The target was UPF0235 protein H7K38_20030, from bacteria.

Target sequence: MADIVVVTVKPGSRKGPLVETGPDGELTIYVREPAVDGKANAAVTRLLADHLGLPKSRVALVSGATSRQKRFRVT

Starting nanobody, numbered sequentially along the chain: EVQLVESGGGVVQPGGSLRLSCAASGSIFKIYALYWYRQAAGIERELIARIASNGRTRYVDSVKGRFTISRDNSENTMYLQMNSLRAEDTGLYYCAKQSAAGTTSDDVDIWGQGTLVTVSS

In silico complex, binder last:
């Protein structure tokens, strides 16, 4: 059984790089990279892995590549 | 895989106290919301307490002020401190794990086996 982490992404944000945890534990990740060429997705993956204390290789985007809400598998 | 094991249930008199523990094994305990549910005879399981990954808590009205949920991420353990116990608190108490981390959803994918709490004089 894989762990699934869902995040809301704010690309192209001067607030980034930032991982914000809301009052109910929901995650929002701000990145400076724009939502093009997968650059935002790569930055989000890196930032999420750092937030979890895991190597990037254990964190993979599994859905939402073109969506603000993204699902990651953690192994 | 994630596994949850409850302990600390027992028989206690009304007005007494009991502390339940839920030990988790598996990967990333700290990222999930966690829950206590209880089930009285003839009733579906009911959510009684929730603790978010950031430690924020919520309770149903019937236990508010009497029960305290807490978590120790370094020990992969969640607790339920139950004070001022009443006969209606009798039941099986289950710990449960949020199915997808990072959301506001209370959907559960992993349950413990339950620990019995009996409040009787």
């Amino acid at each position: 059984m894989a762990d699934i982490v869902v995040v809301t992404v704010k690309p192209g944000s001067r607030k980034g790089p930032l991982v914000e945890t809301g009052p109910d534990g929901e995650l929002t990740i701000y990145v400076r990279e724009p939502a093009v060429d997968g650059k935002a997705n790569a930055a989000v993956t890196r930032l999420l892995a750092d937030h979890l204390g895991l190597p990037k290789s254990r964190v993979a985007l599994v859905s939402g590549a073109t969506s603000r809400q993204k699902r990651f598998r953690v192994t | 895989e994630v596994q949850l094991v409850e302990s600390g249930g027992g028989v206690v008199q009304p007005g007494g106290s009991l502390r339940l523990s839920c030990a988790a094994s598996g990967s990333i305990f700290k990222i999930y919301a966690l829950y206590w549910y209880r089930q009285a005879a003839g009733i579906e399981r009911e959510l009684i307490a929730r603790i978010a990954s950031n430690g924020r808590t919520r309770y149903v009205d019937s236990v508010k002020g009497r029960f305290t949920i807490s978590r120790d991420n370094s020990e992969n353990t969640m607790y339920l401190q139950m004070n001022s116990l009443r006969a209606e608190d009798t039941g099986l108490y289950y710990c449960a794990k949020q199915s997808a981390a990072g959301t506001t959803s209370d959907d559960v994918d992993i349950w413990g086996q339950g620990t019995l709490v009996t409040v009787s004089s």

All structures and binding effects described here were inferred by computation, and none was measured.

## Mutant 1: K30→R/A101→L

The double mutation K30→R/A101→L sharply decreased predicted affinity relative to the starting nanobody. In the binder's CDR1, K30 had only grazed target L52, whereas A101 in CDR3 had formed backbone hydrogen bonds with target strand residues I4 and V6 and rested against V5. The mutant could not be placed reliably on the target, so its contacts offered no explanation, and neither mutation could be blamed alone. The starting sequence remained the working design.

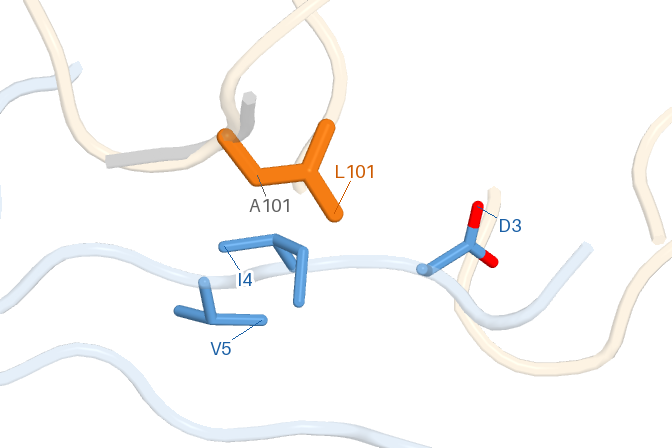
A101→L is shown beside target D3, I4 and V5, with the old side chain in gray, the new one in orange and target residues in blue. Here and below, any dashes link polar atoms that lie close in one sampled model; the text goes by what most predictions agree on, which may be fewer bonds.

## Mutant 2: S27→R

S27→R in CDR1 left predicted affinity about the same and was not kept. Serine had hydrogen-bonded to target D3. Arginine bonded instead to the backbone of target T75, but brought its positive charge close to target R58. Elsewhere, the binder's own R58 gained a salt bridge to target D24, and binder I110 lost contact with target M1. These gains and costs may have cancelled.

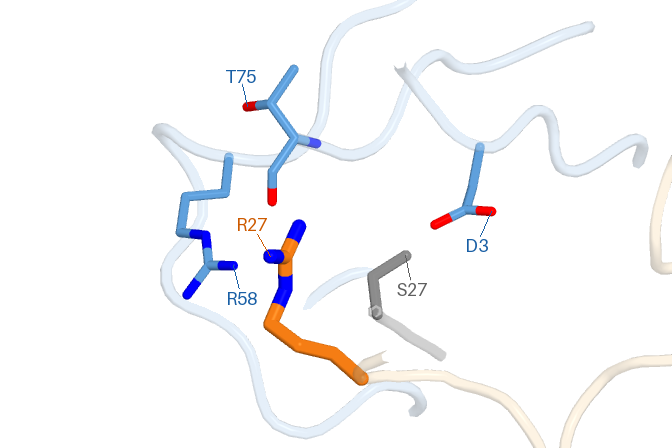
S27→R is shown with target D3, R58 and T75.

## Mutant 3: R58→T/G102→R

Predicted affinity decreased steeply with the binder mutations R58→T/G102→R. R58 in CDR2 had made only marginal contact with target D24, while G102 in CDR3 had shared a backbone hydrogen bond with target L27. No dependable binding mode emerged for the mutant. The glycine's closer involvement made its replacement the likelier cause, although this pair could not separate the two effects.

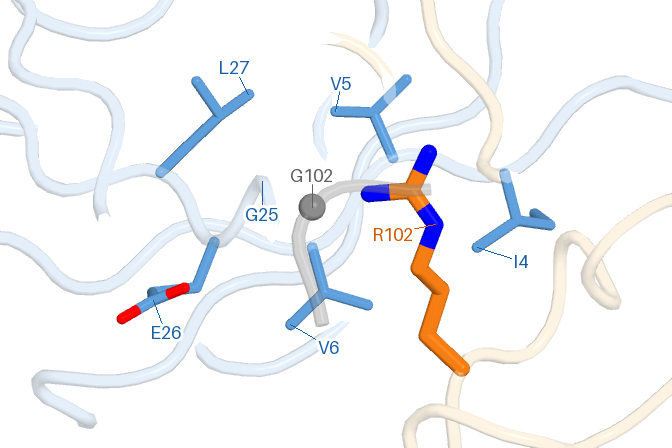
G102→R is laid onto the working design's pose, near target I4, V5, V6, G25, E26 and L27.

## Mutant 4: G102→R

On its own, G102→R also caused a large decrease in predicted affinity, again without a reliable complex. This mutation was therefore enough to account for the preceding result. Glycine takes up little room and permits unusual backbone angles, so arginine probably obstructed the close approach needed for the backbone bond to target L27.

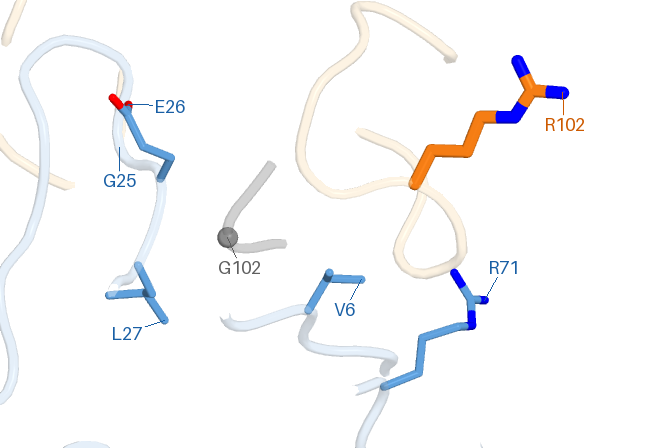
G102→R is superimposed on the working design's pose, with target V6, G25, E26, L27 and R71.

## Mutant 5: Y32→L/N54→S

Y32→L/N54→S greatly decreased predicted affinity. Binder Y32 in CDR1 had both leaned on target D3 and hydrogen-bonded to it, and N54 in CDR2 had bonded to the backbone of target G22. Leucine has no hydroxyl to offer a carboxylate, and serine has a shorter reach than asparagine. Either change could have mattered, but the mutant gave no trustworthy structure in which to check.

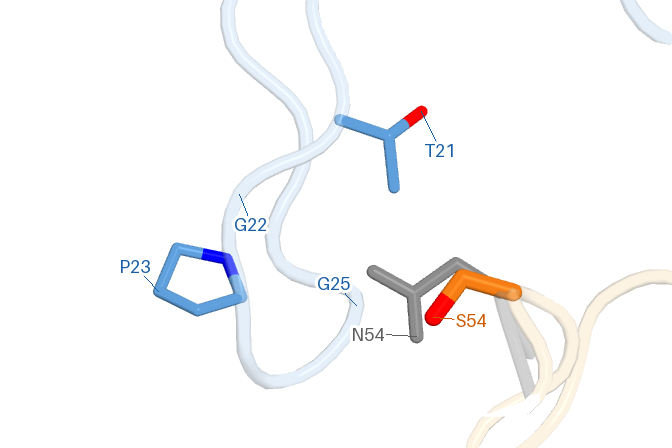
N54→S is laid onto the working design's pose, beside target T21, G22, P23 and G25.

## Mutant 6: R56→F/T103→I

With R56→F/T103→I, predicted affinity decreased sharply. Binder R56 in CDR2 had lain against target P23, and T103 in CDR3 against target V6. Greasier side chains might seem suited to these nonpolar partners, yet no convincing complex was obtained, and the responsible mutation could not be identified. The working design was still the starting sequence.

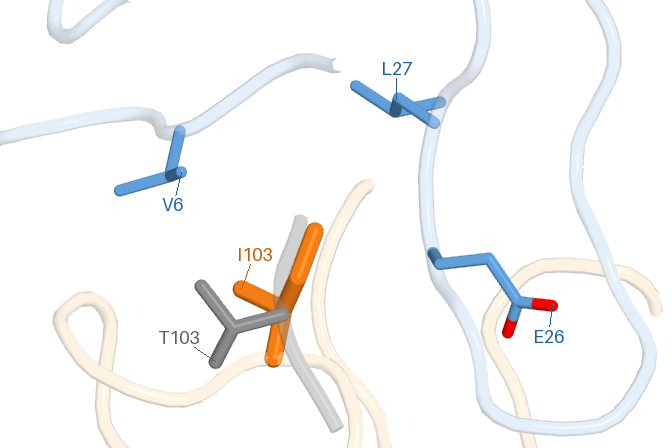
T103→I is shown with target V6, E26 and L27.

## Mutant 7: N54→T/S99→K

N54→T/S99→K increased predicted affinity, and this mutant became the working design. Where binder N54 had bonded to the backbone of target G22, T54 bonded to the backbone of target P23 and also nestled against that proline. Threonine's hydroxyl and methyl groups suit such a mixed polar and nonpolar role.

In CDR3, S99 had lacked a steady partner, and K99 only brushed target I4. Binder R50 lost its bond to the backbone of target D24, and I110 lost contact with target M1. The contacts pointed toward T54 as the source of the gain, but neither mutation was tested alone.

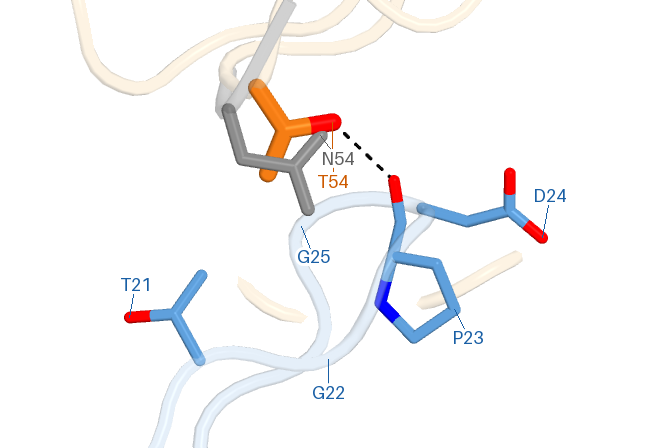
N54→T is shown with target T21, G22, P23, D24 and G25.

## Mutant 8: G102→S

G102→S produced a large decrease in predicted affinity from the new working design. Serine touched target E26 and L27 and hydrogen-bonded to the backbone of target G25, but glycine's backbone bond to L27 was gone. Binder T103 and T104 also lost their respective contacts with target V6 and E26. Even a small side chain apparently displaced this stretch of CDR3. Together with the arginine result, this suggested a need for glycine itself.

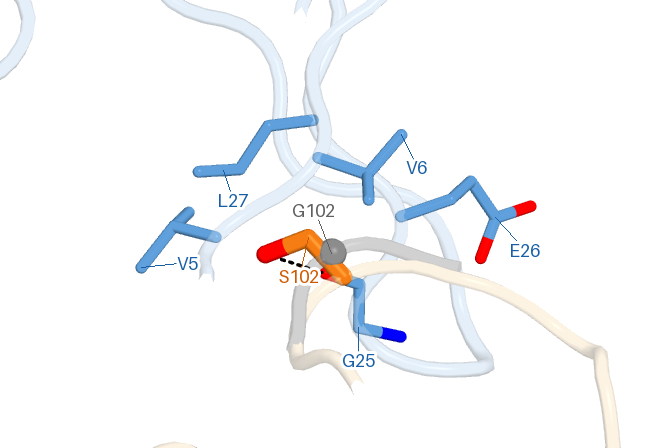
G102→S is shown among target V5, V6, G25, E26 and L27.

## Mutant 9: R56→N

Predicted affinity was essentially unchanged by R56→N. In the working design, binder R56 lay against target P23 and formed a salt bridge with target D24. Asparagine replaced both interactions with a hydrogen bond to D24. A neutral polar partner thus seemed adequate for this target loop, but it offered no advantage, and R56 stayed.

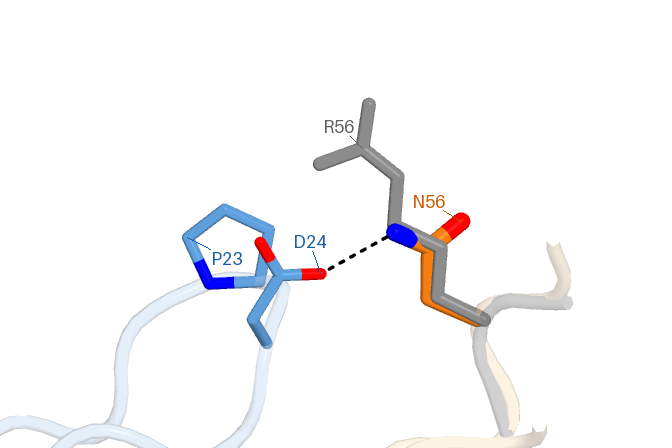
R56→N is shown with target P23 and D24.

## Mutant 10: T104→A

T104→A in CDR3 made no appreciable difference to predicted affinity. Alanine rested against target E26 as threonine had, which suggested that the hydroxyl and branching contributed little here. A contact between binder E1 and target M1 disappeared without evident cost. The working design retained T104.

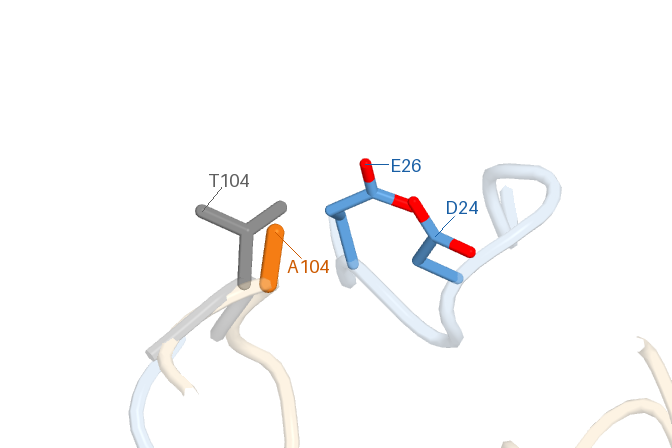
T104→A is shown with target D24 and E26.

## Mutant 11: R58→Y

After R58→Y in the binder's CDR2, predicted affinity held steady. Neither arginine nor tyrosine made a persistent target contact in this background, which probably explained why such different side chains were interchangeable. Binder E1 again parted from target M1. The mutation was not carried forward.

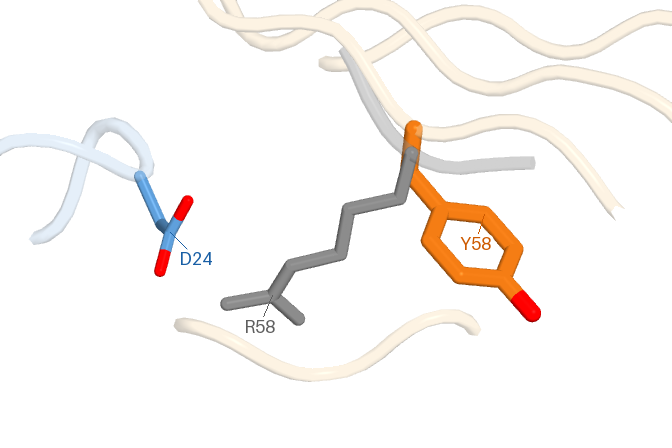
Binder R58→Y is shown with target D24.

## Mutant 12: T103→A

T103→A decreased predicted affinity and was set aside. Threonine had sat against target V6, which the smaller alanine scarcely reached. Binder G102 also lost its backbone bond to target L27, and T104 its contact with target E26. A new contact between binder A100 and target I4 did not compensate. T103 appeared to help seat its neighbours as well as to supply a contact of its own.

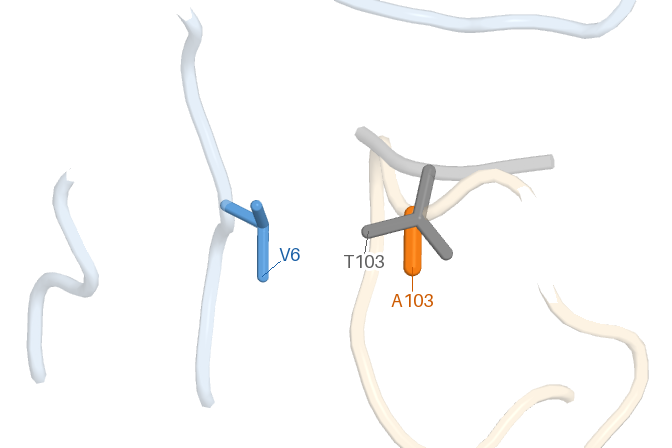
T103→A is shown with target V6.

## Mutant 13: K30→R

K30→R, this time alone, increased predicted affinity and entered the working design. Lysine had held no steady target contact in this background, whereas arginine hydrogen-bonded to the backbone of L52 in a target helix. Its longer reach and broad hydrogen-donating group plausibly suited a backbone carbonyl there.

The backbone of binder I28 also gained a bond to target D3, and I110 regained contact with target M1. Meanwhile, binder E1 lost contact with target M1, and I31 with target L52.

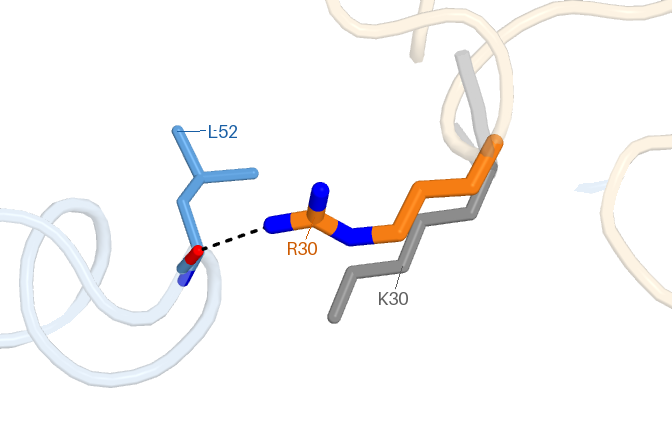
K30→R is shown with target L52.

## Mutant 14: R30→L

At the same position, R30→L decreased predicted affinity. Leucine's side chain cannot donate a hydrogen bond, and it found no lasting partner on the target. The bond to the backbone of target L52 vanished along with that between binder I28 and target D3. This supported the inference that the site rewarded a long hydrogen-bond donor, and R30 was retained.

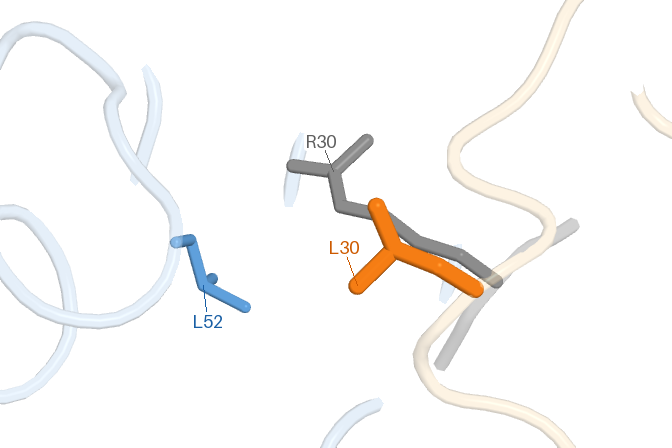
R30→L is shown with target L52.

## Mutant 15: S53→H

S53→H in CDR2 led to a steep decrease in predicted affinity. Serine had only skimmed target G25, while histidine pressed against target T21 and G25. Over in CDR1, binder I28 and I31 gained packing against target D3 and L52 respectively, but S27 and the I28 backbone both lost hydrogen bonds to D3. The bulky ring may have shifted the binder's seating, although the contacts did not clearly explain so large a loss. S53 was kept.

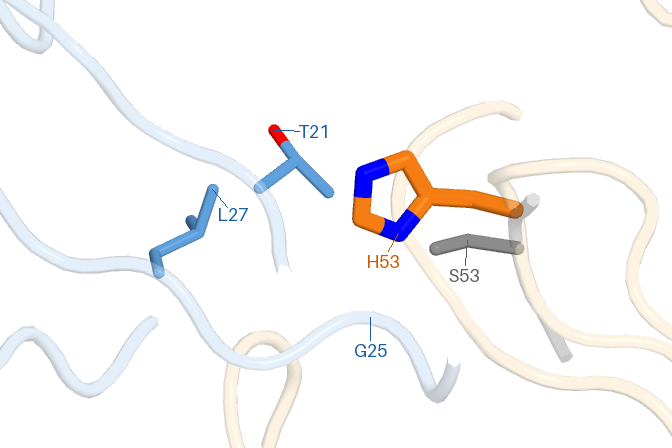
S53→H is shown with target T21, G25 and L27.

## Mutant 16: A101→L

Predicted affinity increased with A101→L, which joined the working design. Leucine preserved the backbone bonds to target I4 and V6 and extended the packing from V5 alone to D3, I4 and V5. The larger nonpolar side chain probably helped by covering more of the target strand. Binder I28 gained packing against target D3 and L52 while losing its backbone bond to D3, and S27 switched its hydrogen bond from target D3 to target R58.

The working design now contained K30→R/A101→L, the pair that had fared so poorly in the first mutant. The two sequences differed only by N54→T/S99→K, so the pair's predicted effect depended on its background, for reasons the contacts did not reveal.

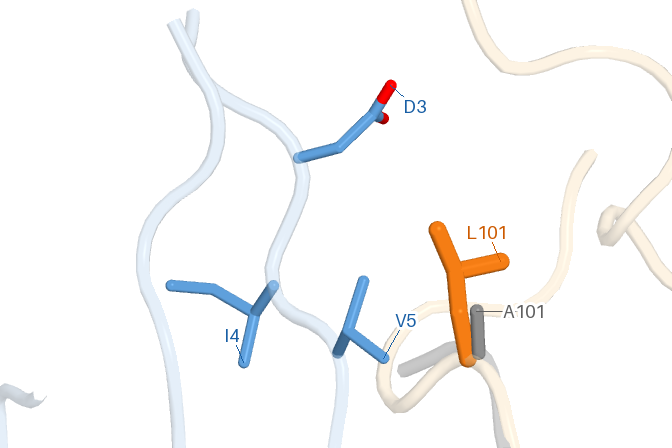
A101→L is shown with target D3, I4 and V5.

## Mutant 17: T103→M

T103→M strongly decreased predicted affinity and was not adopted. Methionine still lay against target V6, but binder S27 lost its bond to target R58, and I28 lost contact with target L52 and L54. The only contact gained was between binder V2 and target M1. The longer side chain may have nudged CDR1 away from the target. Since alanine had also been unfavorable, position 103 seemed to need something close to threonine in size and character.

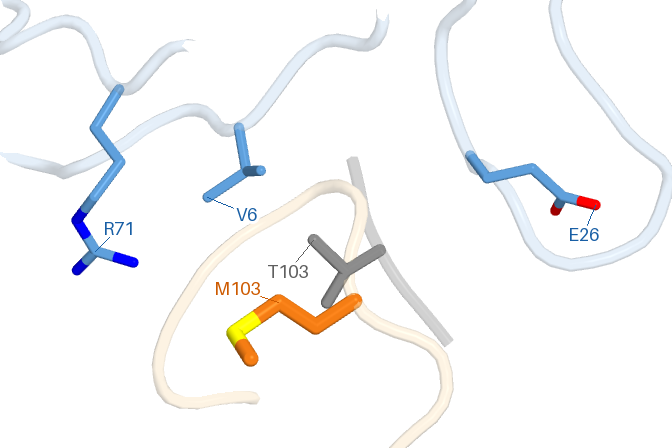
T103→M is shown with target V6, E26 and R71.

## The final design and the target's preferences

The best design overall was mutant 16, which carried K30→R/N54→T/S99→K/A101→L. Its predicted affinity was far higher than that of the start, and its interface was modelled with confidence.

Final sequence: EVQLVESGGGVVQPGGSLRLSCAASGSIFRIYALYWYRQAAGIERELIARIASTGRTRYVDSVKGRFTISRDNSENTMYLQMNSLRAEDTGLYYCAKQKALGTTSDDVDIWGQGTLVTVSS

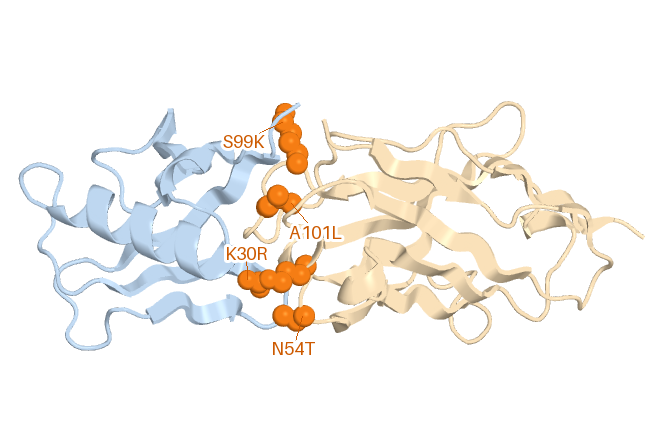
The whole final complex is shown with the target in pale blue, the binder in pale orange and the side chains that differ from the start as orange spheres.

The predictions favored a CDR3 that paired its backbone with the target's strands, through binder L101 with target I4 and V6 and through binder G102 with target L27. In the final background, this meant leucine at 101 for nonpolar coverage, glycine at 102 for close approach and threonine at 103 against target V6. Position 104 accepted either threonine or alanine beside target E26.

In CDR1, the predictions favored arginine at 30 as a donor to the target's helical backbone, at H51 in the final model. Nonpolar binder residues I28 and I31 together covered target V5, L52, L54 and V74. Target D3 received a hydrogen bond from binder Y32 and a salt bridge from K97 in CDR3, although I28, I31, Y32 and K97 were never varied individually.

In CDR2, the favored arrangement was a small residue at 53, threonine at 54 against target P23 (tested only together with K99), and a polar partner at 56 for target D24. Binder R58 also formed a salt bridge with D24 in the final model, though it had earlier tolerated replacement, as had S27 in CDR1.

The changes to avoid, by these predictions, were adding a side chain at 102, shrinking or lengthening the one at 103, placing a bulky ring at 53 and removing the hydrogen-bond donor at 30.